# Mutating a minibinder against a Bacteroidales virulence protein

The target was a virulence protein from Bacteroidales, or possibly one domain of it. Its binding site combined an exposed β-strand with a largely hydrophobic helical surface.

Target sequence: MSRGIITISETDAVTMPTAPVWMMQFEIADLFGVFSCNVRKAIRAIYKNNELNEADTMRYIRQPDGISYDVYNLELVIAIAFRICSKESALFRRFIINEISTTKRETPVTLFVSCGRSNNRWYS

Starting minibinder, 63 residues: SLYIYDYDFDGVPVRFVSENKEDIELVRSANEAYAKGELQELSPEIRQMYMRIVIQLYKILNQ

Predicted structure:
């Protein structure tokens, strides 16, 4: 299956793939110009703090040669960008926000917001 | 009860809704911190809220 990979060029241009984003830790590390250990730490914190649901944002890929790896979707890549301090993470966050800002709407988008609240209160 | 706050989020009109009035007020503070490059100085809970807003908006507007 083809995997969408996000890259940033030497001219600081973000390239979004046409295929759905599914990136390995080292590909995310390359994107943000950090070490894989920084990415792994961010991922652990995101899931530990219930910022994103692991089942909705991660997949396990088994290759024909028996080697397996985890891949992470766009939501998780964005979340990592907000935890990493690098030139590349700042460029990526700016790109995402600029994509939001270029959309013209006359009616508001409605969003529910909650600071630090857990969805577990819905499951006793 | 629900609290409603209409806000121009970087040129996008957004209606924020929450069960907590304080959370609505924090949206503006987080956006100001981001604009100043100070997002990492916010508490983890506020950064998480801001990140969720960005993710949700991106998904809705780029479907």
């Amino acid at each position: 299956m083809s995997r969408g990979i996000i890259t940033i060029s030497e001219t600081d241009a973000v390239t979004m793939p046409t295929a759905p984003v599914w990136m390995m830790q080292f590909e995310i590390a390359d994107l943000f110009g950090v070490f894989s250990c920084n990415v792994r730490k961010a991922i652990r914190a995101i899931y530990k703090n219930n910022e994103l649901n692991e089942a909705d944002t991660m997949r396990y890929i088994r290759q024909p040669d028996g080697i397996s790896y985890d891949v992470y979707n766009l939501e998780l890549v964005i979340a990592i960008a907000f935890r990493i301090c690098s030139k590349e993470s700042a460029l990526f966050r700016r790109f995402i926000i600029n994509e939001i800002s270029t959309t013209k709407r006359e009616t508001p988008v409605t969003l529910f917001v909650s600071c630090g609240r857990s969805n577990n209160r819905w499951y006793s | 009860s629900l609290y409603i706050y209409d806000y121009d989020f970087d040129g996008v009109p957004v209606r924020f809704v929450s069960e907590n009035k304080e959370d609505i007020e924090l949206v503006r503070s987080a956006n100001e911190a981001y604009a100043k490059g100070e997002l990492q100085e916010l508490s983890p809970e506020i950064r998480q809220m801001y990140m969720r807003i960005v993710i949700q908006l991106y998904k809705i507007l780029n479907q």

The binder's second strand paired with target residues V109 to V113 through backbone hydrogen bonds, while its second helix lay against target side chains including F82, I97 and I100. All structures and binding outcomes described here came from computation, and none was measured. Each variant was compared with the parent sequence, meaning the best design up to that point.

## D10N

Binder D10, in the loop between the strands, touched target I97 and made a backbone hydrogen bond to target S101. Predictions suggested that D10N might make the binder more potent than the parent sequence, and it was carried forward. Asparagine kept both interactions, so the contacts did not explain the gain, although removing the negative charge may have helped.

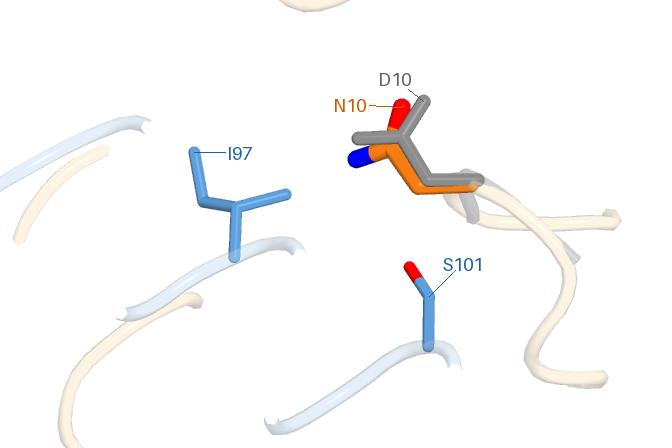
D10N beside target I97 and S101, with the old side chain gray, the new one orange and target residues blue. Each close-up shows one of several predicted models, with close polar atoms joined by dashes; the text counts only contacts that most of the models share.

## R15F, Q40A and I46W

Binder R15 paired its backbone with target V109 and L111 and rested on T110. Binder Q40, in a loop, had no stable contact in this parent, and I46, in the second helix, touched target C115. The variant was expected to bind far more weakly and was discarded. It could not be placed reliably on the target, so neither a particular contact nor a single mutation could be blamed.

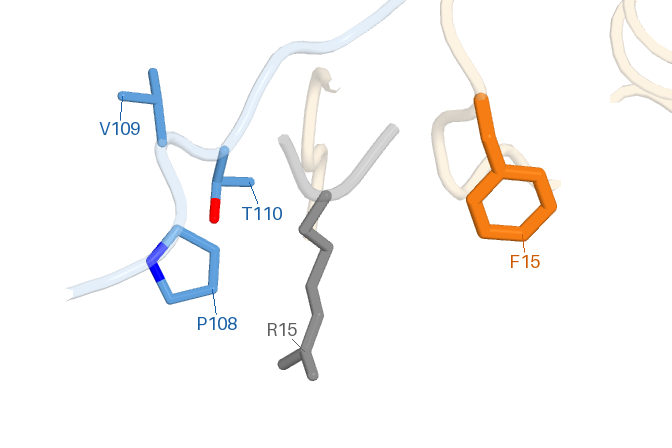
R15F near target P108, V109 and T110, with the variant superimposed on the parent's pose.

## Q40M and Y50F

Binder Q40 lacked a steady partner, while Y50, in the second helix, lay against target F82 and I97. The variant gave a predicted affinity gain, and both mutations were kept. M40 reached target F82, C85 and R93, and F50 retained the tyrosine's partners. Elsewhere, the binder gained contacts with target I100, S101 and W122 and lost some with S114 and C115. More hydrophobic cover around target F82 was a plausible cause, though neither mutation was tested alone.

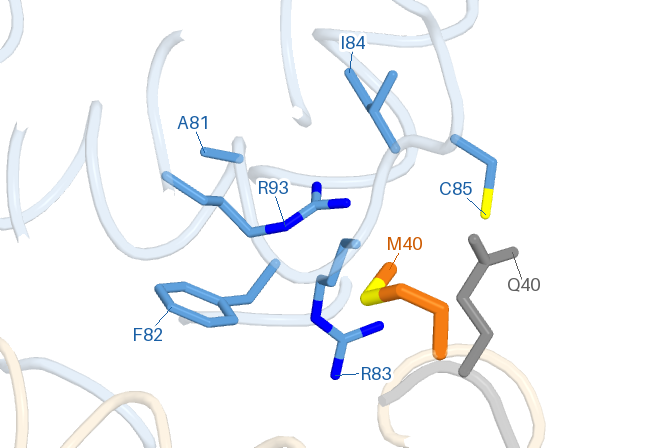
Q40M with target F82, C85, R93 and neighboring residues.

## N62V

Near the end of the second helix, binder N62 touched target E99 and hydrogen-bonded to its backbone. After N62V, the modelled affinity was higher, and this variant became the parent sequence. Valine gave up the hydrogen bond but touched both E99 and I100 of the target. An exposed hydrogen bond competes with water, so the added nonpolar contact may have been worth more.

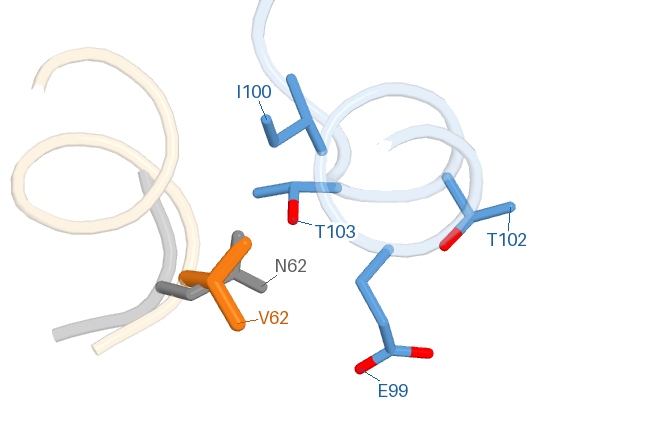
N62V beside target E99, I100, T102 and T103.

## N10P, L42S and Q48A

Binder N10 made a backbone hydrogen bond to target S101, binder loop residue L42 had no lasting contact, and Q48 in the second helix touched target E51. Together, the mutations were predicted to render the binder more potent, and all three were retained.

The mutated positions kept the same contact pattern. Nearby, binder G11 gained a backbone hydrogen bond with target R105, and binder V12 met target R105 and V109, while binder I60 and L61 lost interactions. Proline may have reshaped the loop, but the gain could not be assigned to any one mutation.

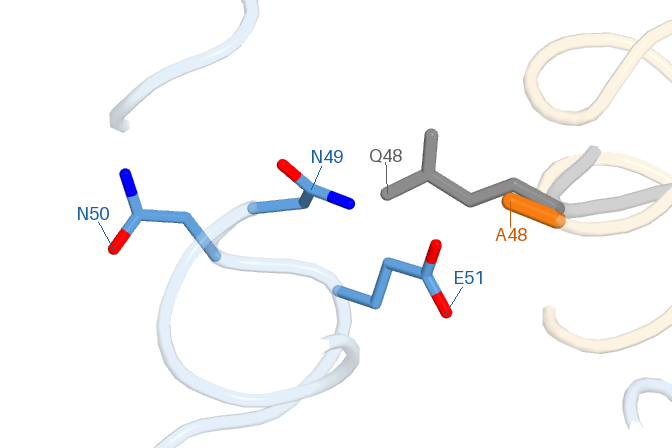
Q48A beside target N49, N50 and E51.

## D23E

Binder D23, in the first helix, rested against target V113. The D23E variant was expected to bind on par with the parent sequence and was not adopted. The longer glutamate also reached target S114 and C115, but touching this loop apparently added little.

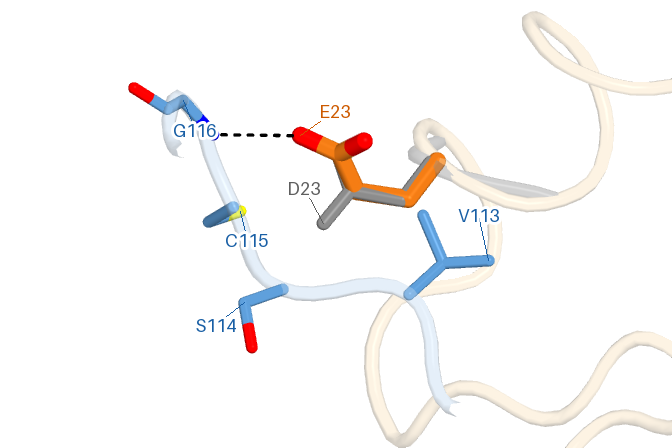
D23E alongside target V113 through G116.

## P10K, A48G and F50S

Binder P10 held the backbone hydrogen bond to target S101, binder A48 touched target E51, and binder F50 lay against target F82 and I97. The result was a predicted affinity loss, and the variant was dropped.

K10 touched target I97 but lost the hydrogen bond, and its loop let go of target R105. G48 had no stable contact, and S50 only grazed target F82. Losing the aromatic ring was a plausible cost, as was placing glycine in a helix, but these effects were not separated.

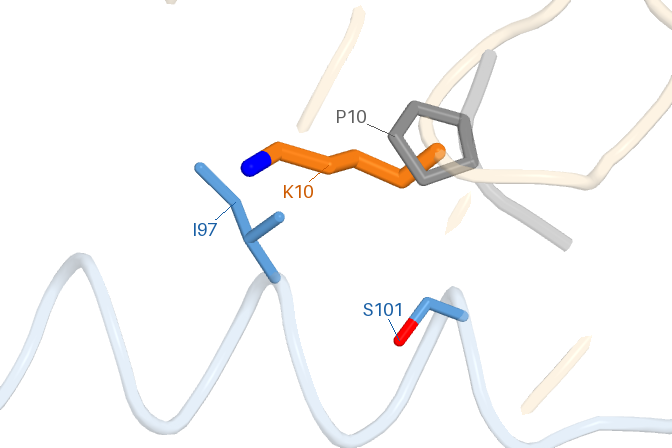
P10K beside target I97 and S101.

## R15S

Binder R15 lay across target T110 while its backbone bonded to target V109 and L111. After R15S, the computed affinity was about the same, so arginine stayed. Serine lost the T110 contact but preserved the hydrogen bonds, suggesting that this strand position contributed mainly through its backbone.

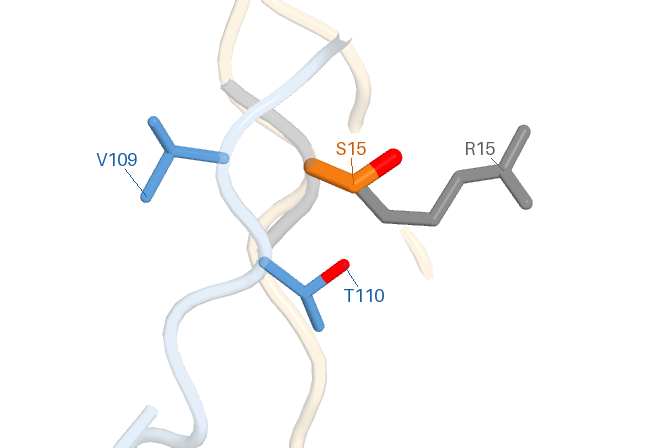
R15S opposite target V109 and T110.

## V54S

Binder V54, in the second helix, touched target F82 and I97. V54S was predicted to leave the binder about as potent as the parent sequence and was not kept. Serine still met F82 but no longer reached I97. That contact seemed dispensable, perhaps because binder Y34 and F50 also lay against the same isoleucine.

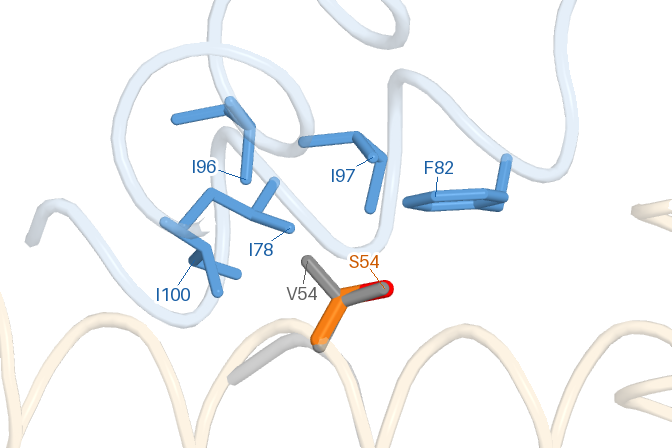
V54S among target I78, F82, I96, I97 and I100.

## P10S, Q56W and L57F

Binder P10 bonded through the backbone to target S101. In the binder's second helix, Q56 touched target L111 and W122, and L57 touched target I100, V109 and L111. The variant was expected to show weaker binding and was set aside.

S10 only brushed the target. W56 added target V109 and S124, but F57 kept only I100, and binder V12 and V14 lost contacts with the target strand. Two bulky rings may have crowded the paired strands, although no mutation was isolated.

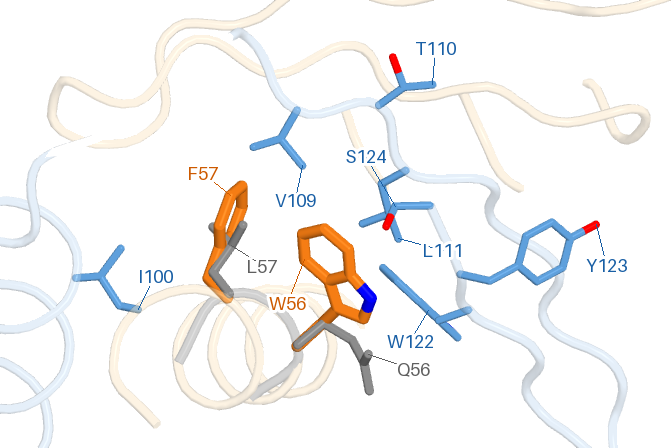
Q56W and L57F with target residues including I100, V109, L111, W122 and S124.

## D8N

Binder D8, in the first strand, had no consistent contact with the target. The variant came out at predicted affinity parity, and the parent sequence stood. Asparagine found no partner either, and binder D23 lost its contact with target V113. The charge at position 8 probably sat too far from the interface to matter.

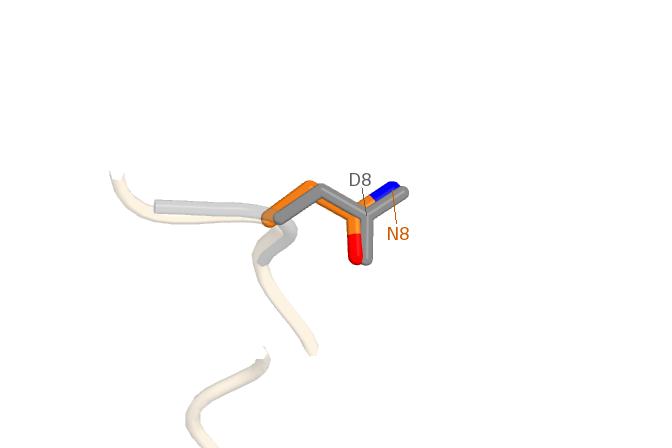
D8N, with no target residue near enough to be drawn.

## Y34F

Binder Y34, in the first helix, leaned on target I97. After Y34F, the predicted affinity was essentially unchanged, and tyrosine was retained. Phenylalanine preserved the contact, though binder V54 lost its own with I97. The tyrosine hydroxyl therefore appeared to contribute little.

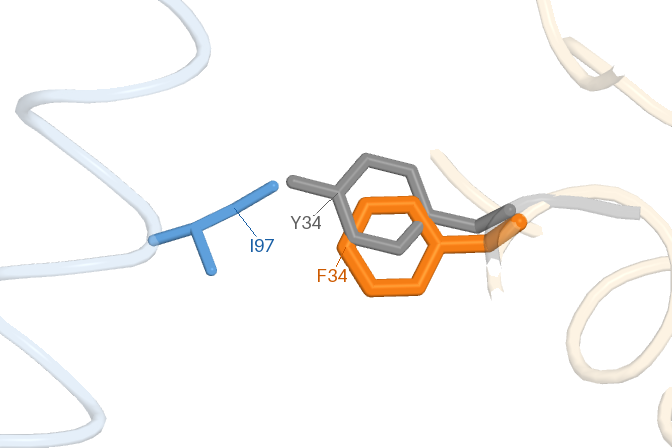
Y34F next to target I97.

## Q56L

Binder Q56 lay against target L111 and W122. In the predictions, Q56L left the binder about equally potent, and it was not carried forward. Leucine touched only L111, so any benefit from greater hydrophobicity may have been offset by losing the tryptophan contact.

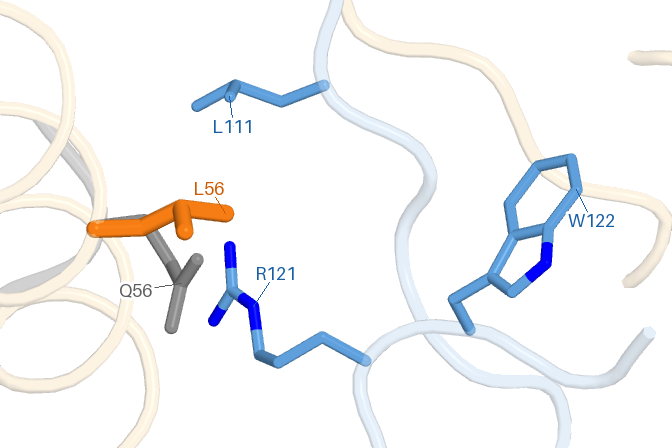
Q56L near target L111, R121 and W122.

## P10N

This mutation restored asparagine where binder P10 made its backbone hydrogen bond to target S101. The variant was expected to bind much like the parent sequence, which kept its proline.

The hydrogen bond survived. Binder G11 and V12 lost the contacts they had gained with N10P, L42S and Q48A, while binder I60 regained target V109. Neither proline nor those extra loop contacts seemed essential, which showed why the most visible change in a combined variant should not automatically get the credit.

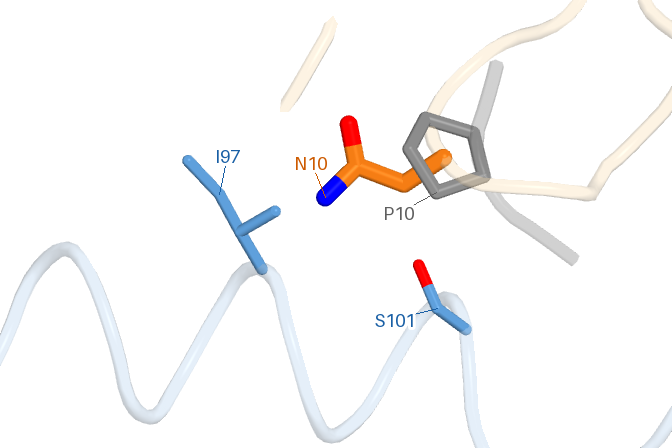
P10N beside target I97 and S101.

## F16V

Binder F16, in the pairing strand, touched target L111. The prediction for F16V was affinity parity, and phenylalanine stayed. Valine met target V113 instead, with small contact changes elsewhere. Its β-branched shape suits strands, which may have made up for its smaller size.

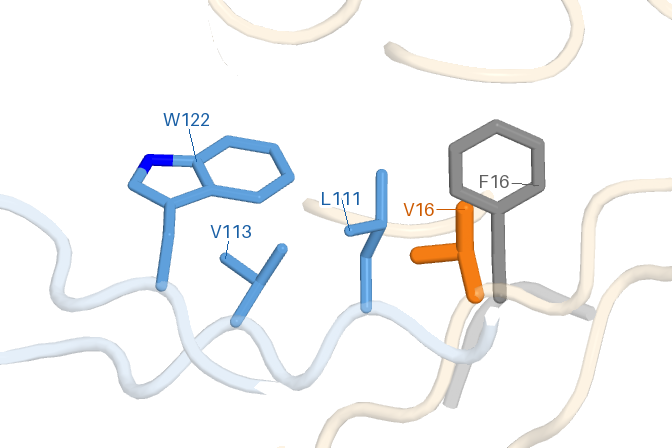
F16V with target L111, V113 and W122.

## M51Y

Binder M51, in the second helix, sat against target E51, A79 and F82. After M51Y, the modelled affinity remained about level, and the mutation was not adopted. Tyrosine kept those partners, added target L52 and hydrogen-bonded to target E51, while binder V54 lost target F82. The gains may have been balanced by that loss or by the cost of stripping water from polar groups.

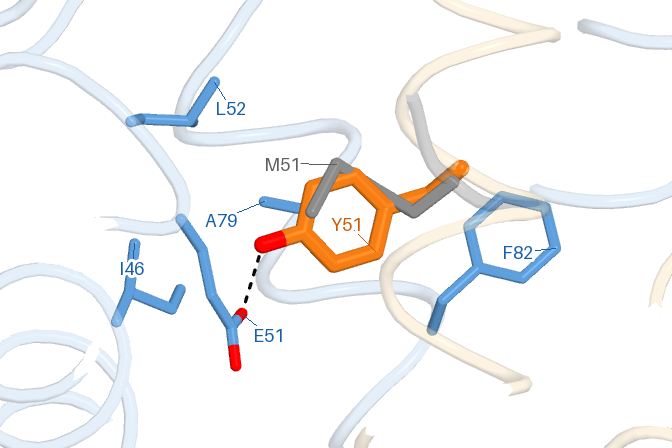
M51Y among target I46, E51, L52, A79 and F82.

## R52Q and Q56E

In the binder's second helix, R52 touched target W122, and Q56 touched target L111 and W122. The pair was predicted to leave potency about where it had been, so the parent sequence was kept.

Those contacts persisted. Q52 added hydrogen bonds to target Y123 and the backbone of target E51, and binder E22 formed a salt bridge with target R117. The new polar interactions apparently offered little net benefit.

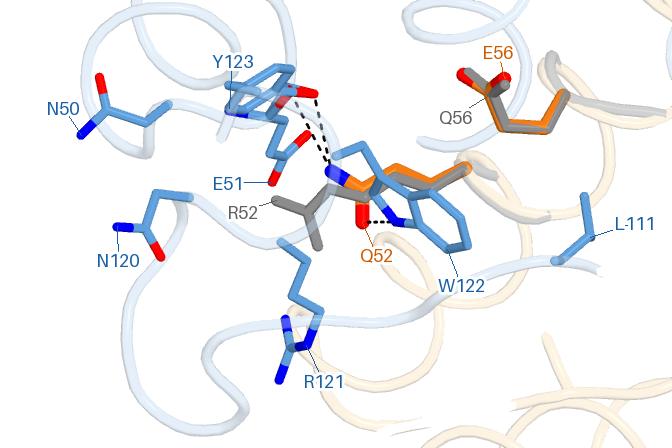
R52Q and Q56E with target residues including E51, L111, W122 and Y123.

## F50W

Binder F50 spanned target F82 and I97. The F50W variant was expected to bind more weakly than the parent sequence and was rejected. Tryptophan kept F82, but both it and binder V54 lost I97. Because the V54 contact had been lost before without a predicted penalty, a poorer fit of the larger ring was the likelier cause.

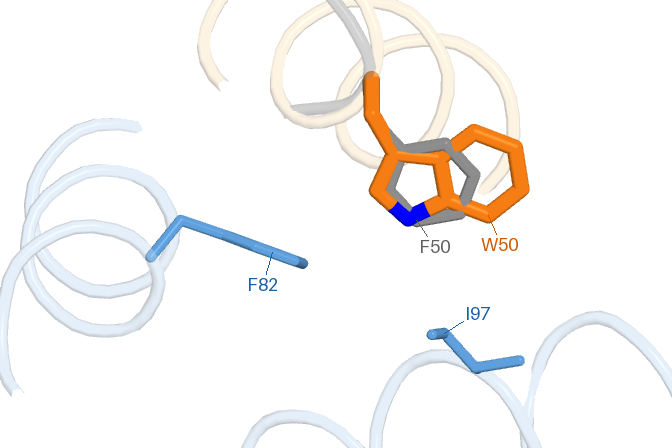
F50W beside target F82 and I97.

## The resulting design

The best design was the variant that introduced N10P, L42S and Q48A. Relative to the start, it carried D10P, Q40M, L42S, Q48A, Y50F and N62V. Its predicted binding was far better, and its interface was modelled with confidence.

Final sequence: SLYIYDYDFPGVPVRFVSENKEDIELVRSANEAYAKGELMESSPEIRAMFMRIVIQLYKILVQ

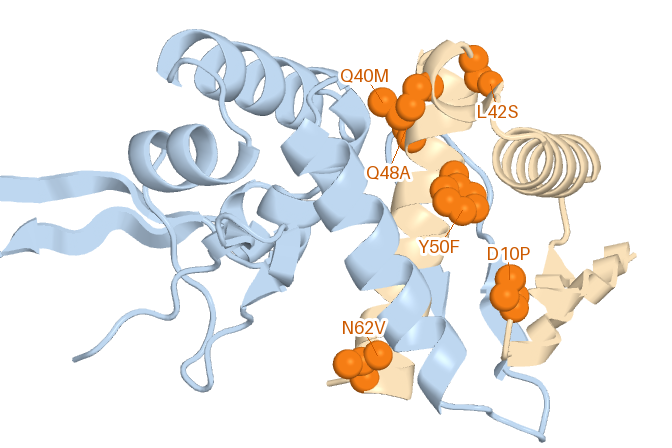
The final complex, with the target pale blue, the binder pale orange and side chains that differ from the start shown as orange spheres.

## What the predictions favored

The favored designs paired binder P13, R15 and V17 with the backbone of target V109, L111 and V113. Smaller side chains were tolerated at binder positions 15 and 16. Alongside the strand, binder F50, M51, I55, L57, Y58 and L61 formed a hydrophobic face, and K59 made a salt bridge with target E75, though several of these positions were never varied.

Around target F82, the predictions favored methionine at binder position 40 together with phenylalanine at 50. Near target I100, they favored a compact hydrophobic valine at binder position 62. At binder position 10, neutral asparagine did better than aspartate, and proline served about as well as asparagine.

The predictions argued against tryptophan at binder position 50, against P10K with A48G and F50S, against P10S with Q56W and L57F, and most strongly against R15F with Q40A and I46W. Extra hydrogen bonds from binder positions 51 and 52 brought no predicted gain. Overall, this target appeared to favor an intact strand pairing flanked by hydrophobic side chains sized to fit its helical surface.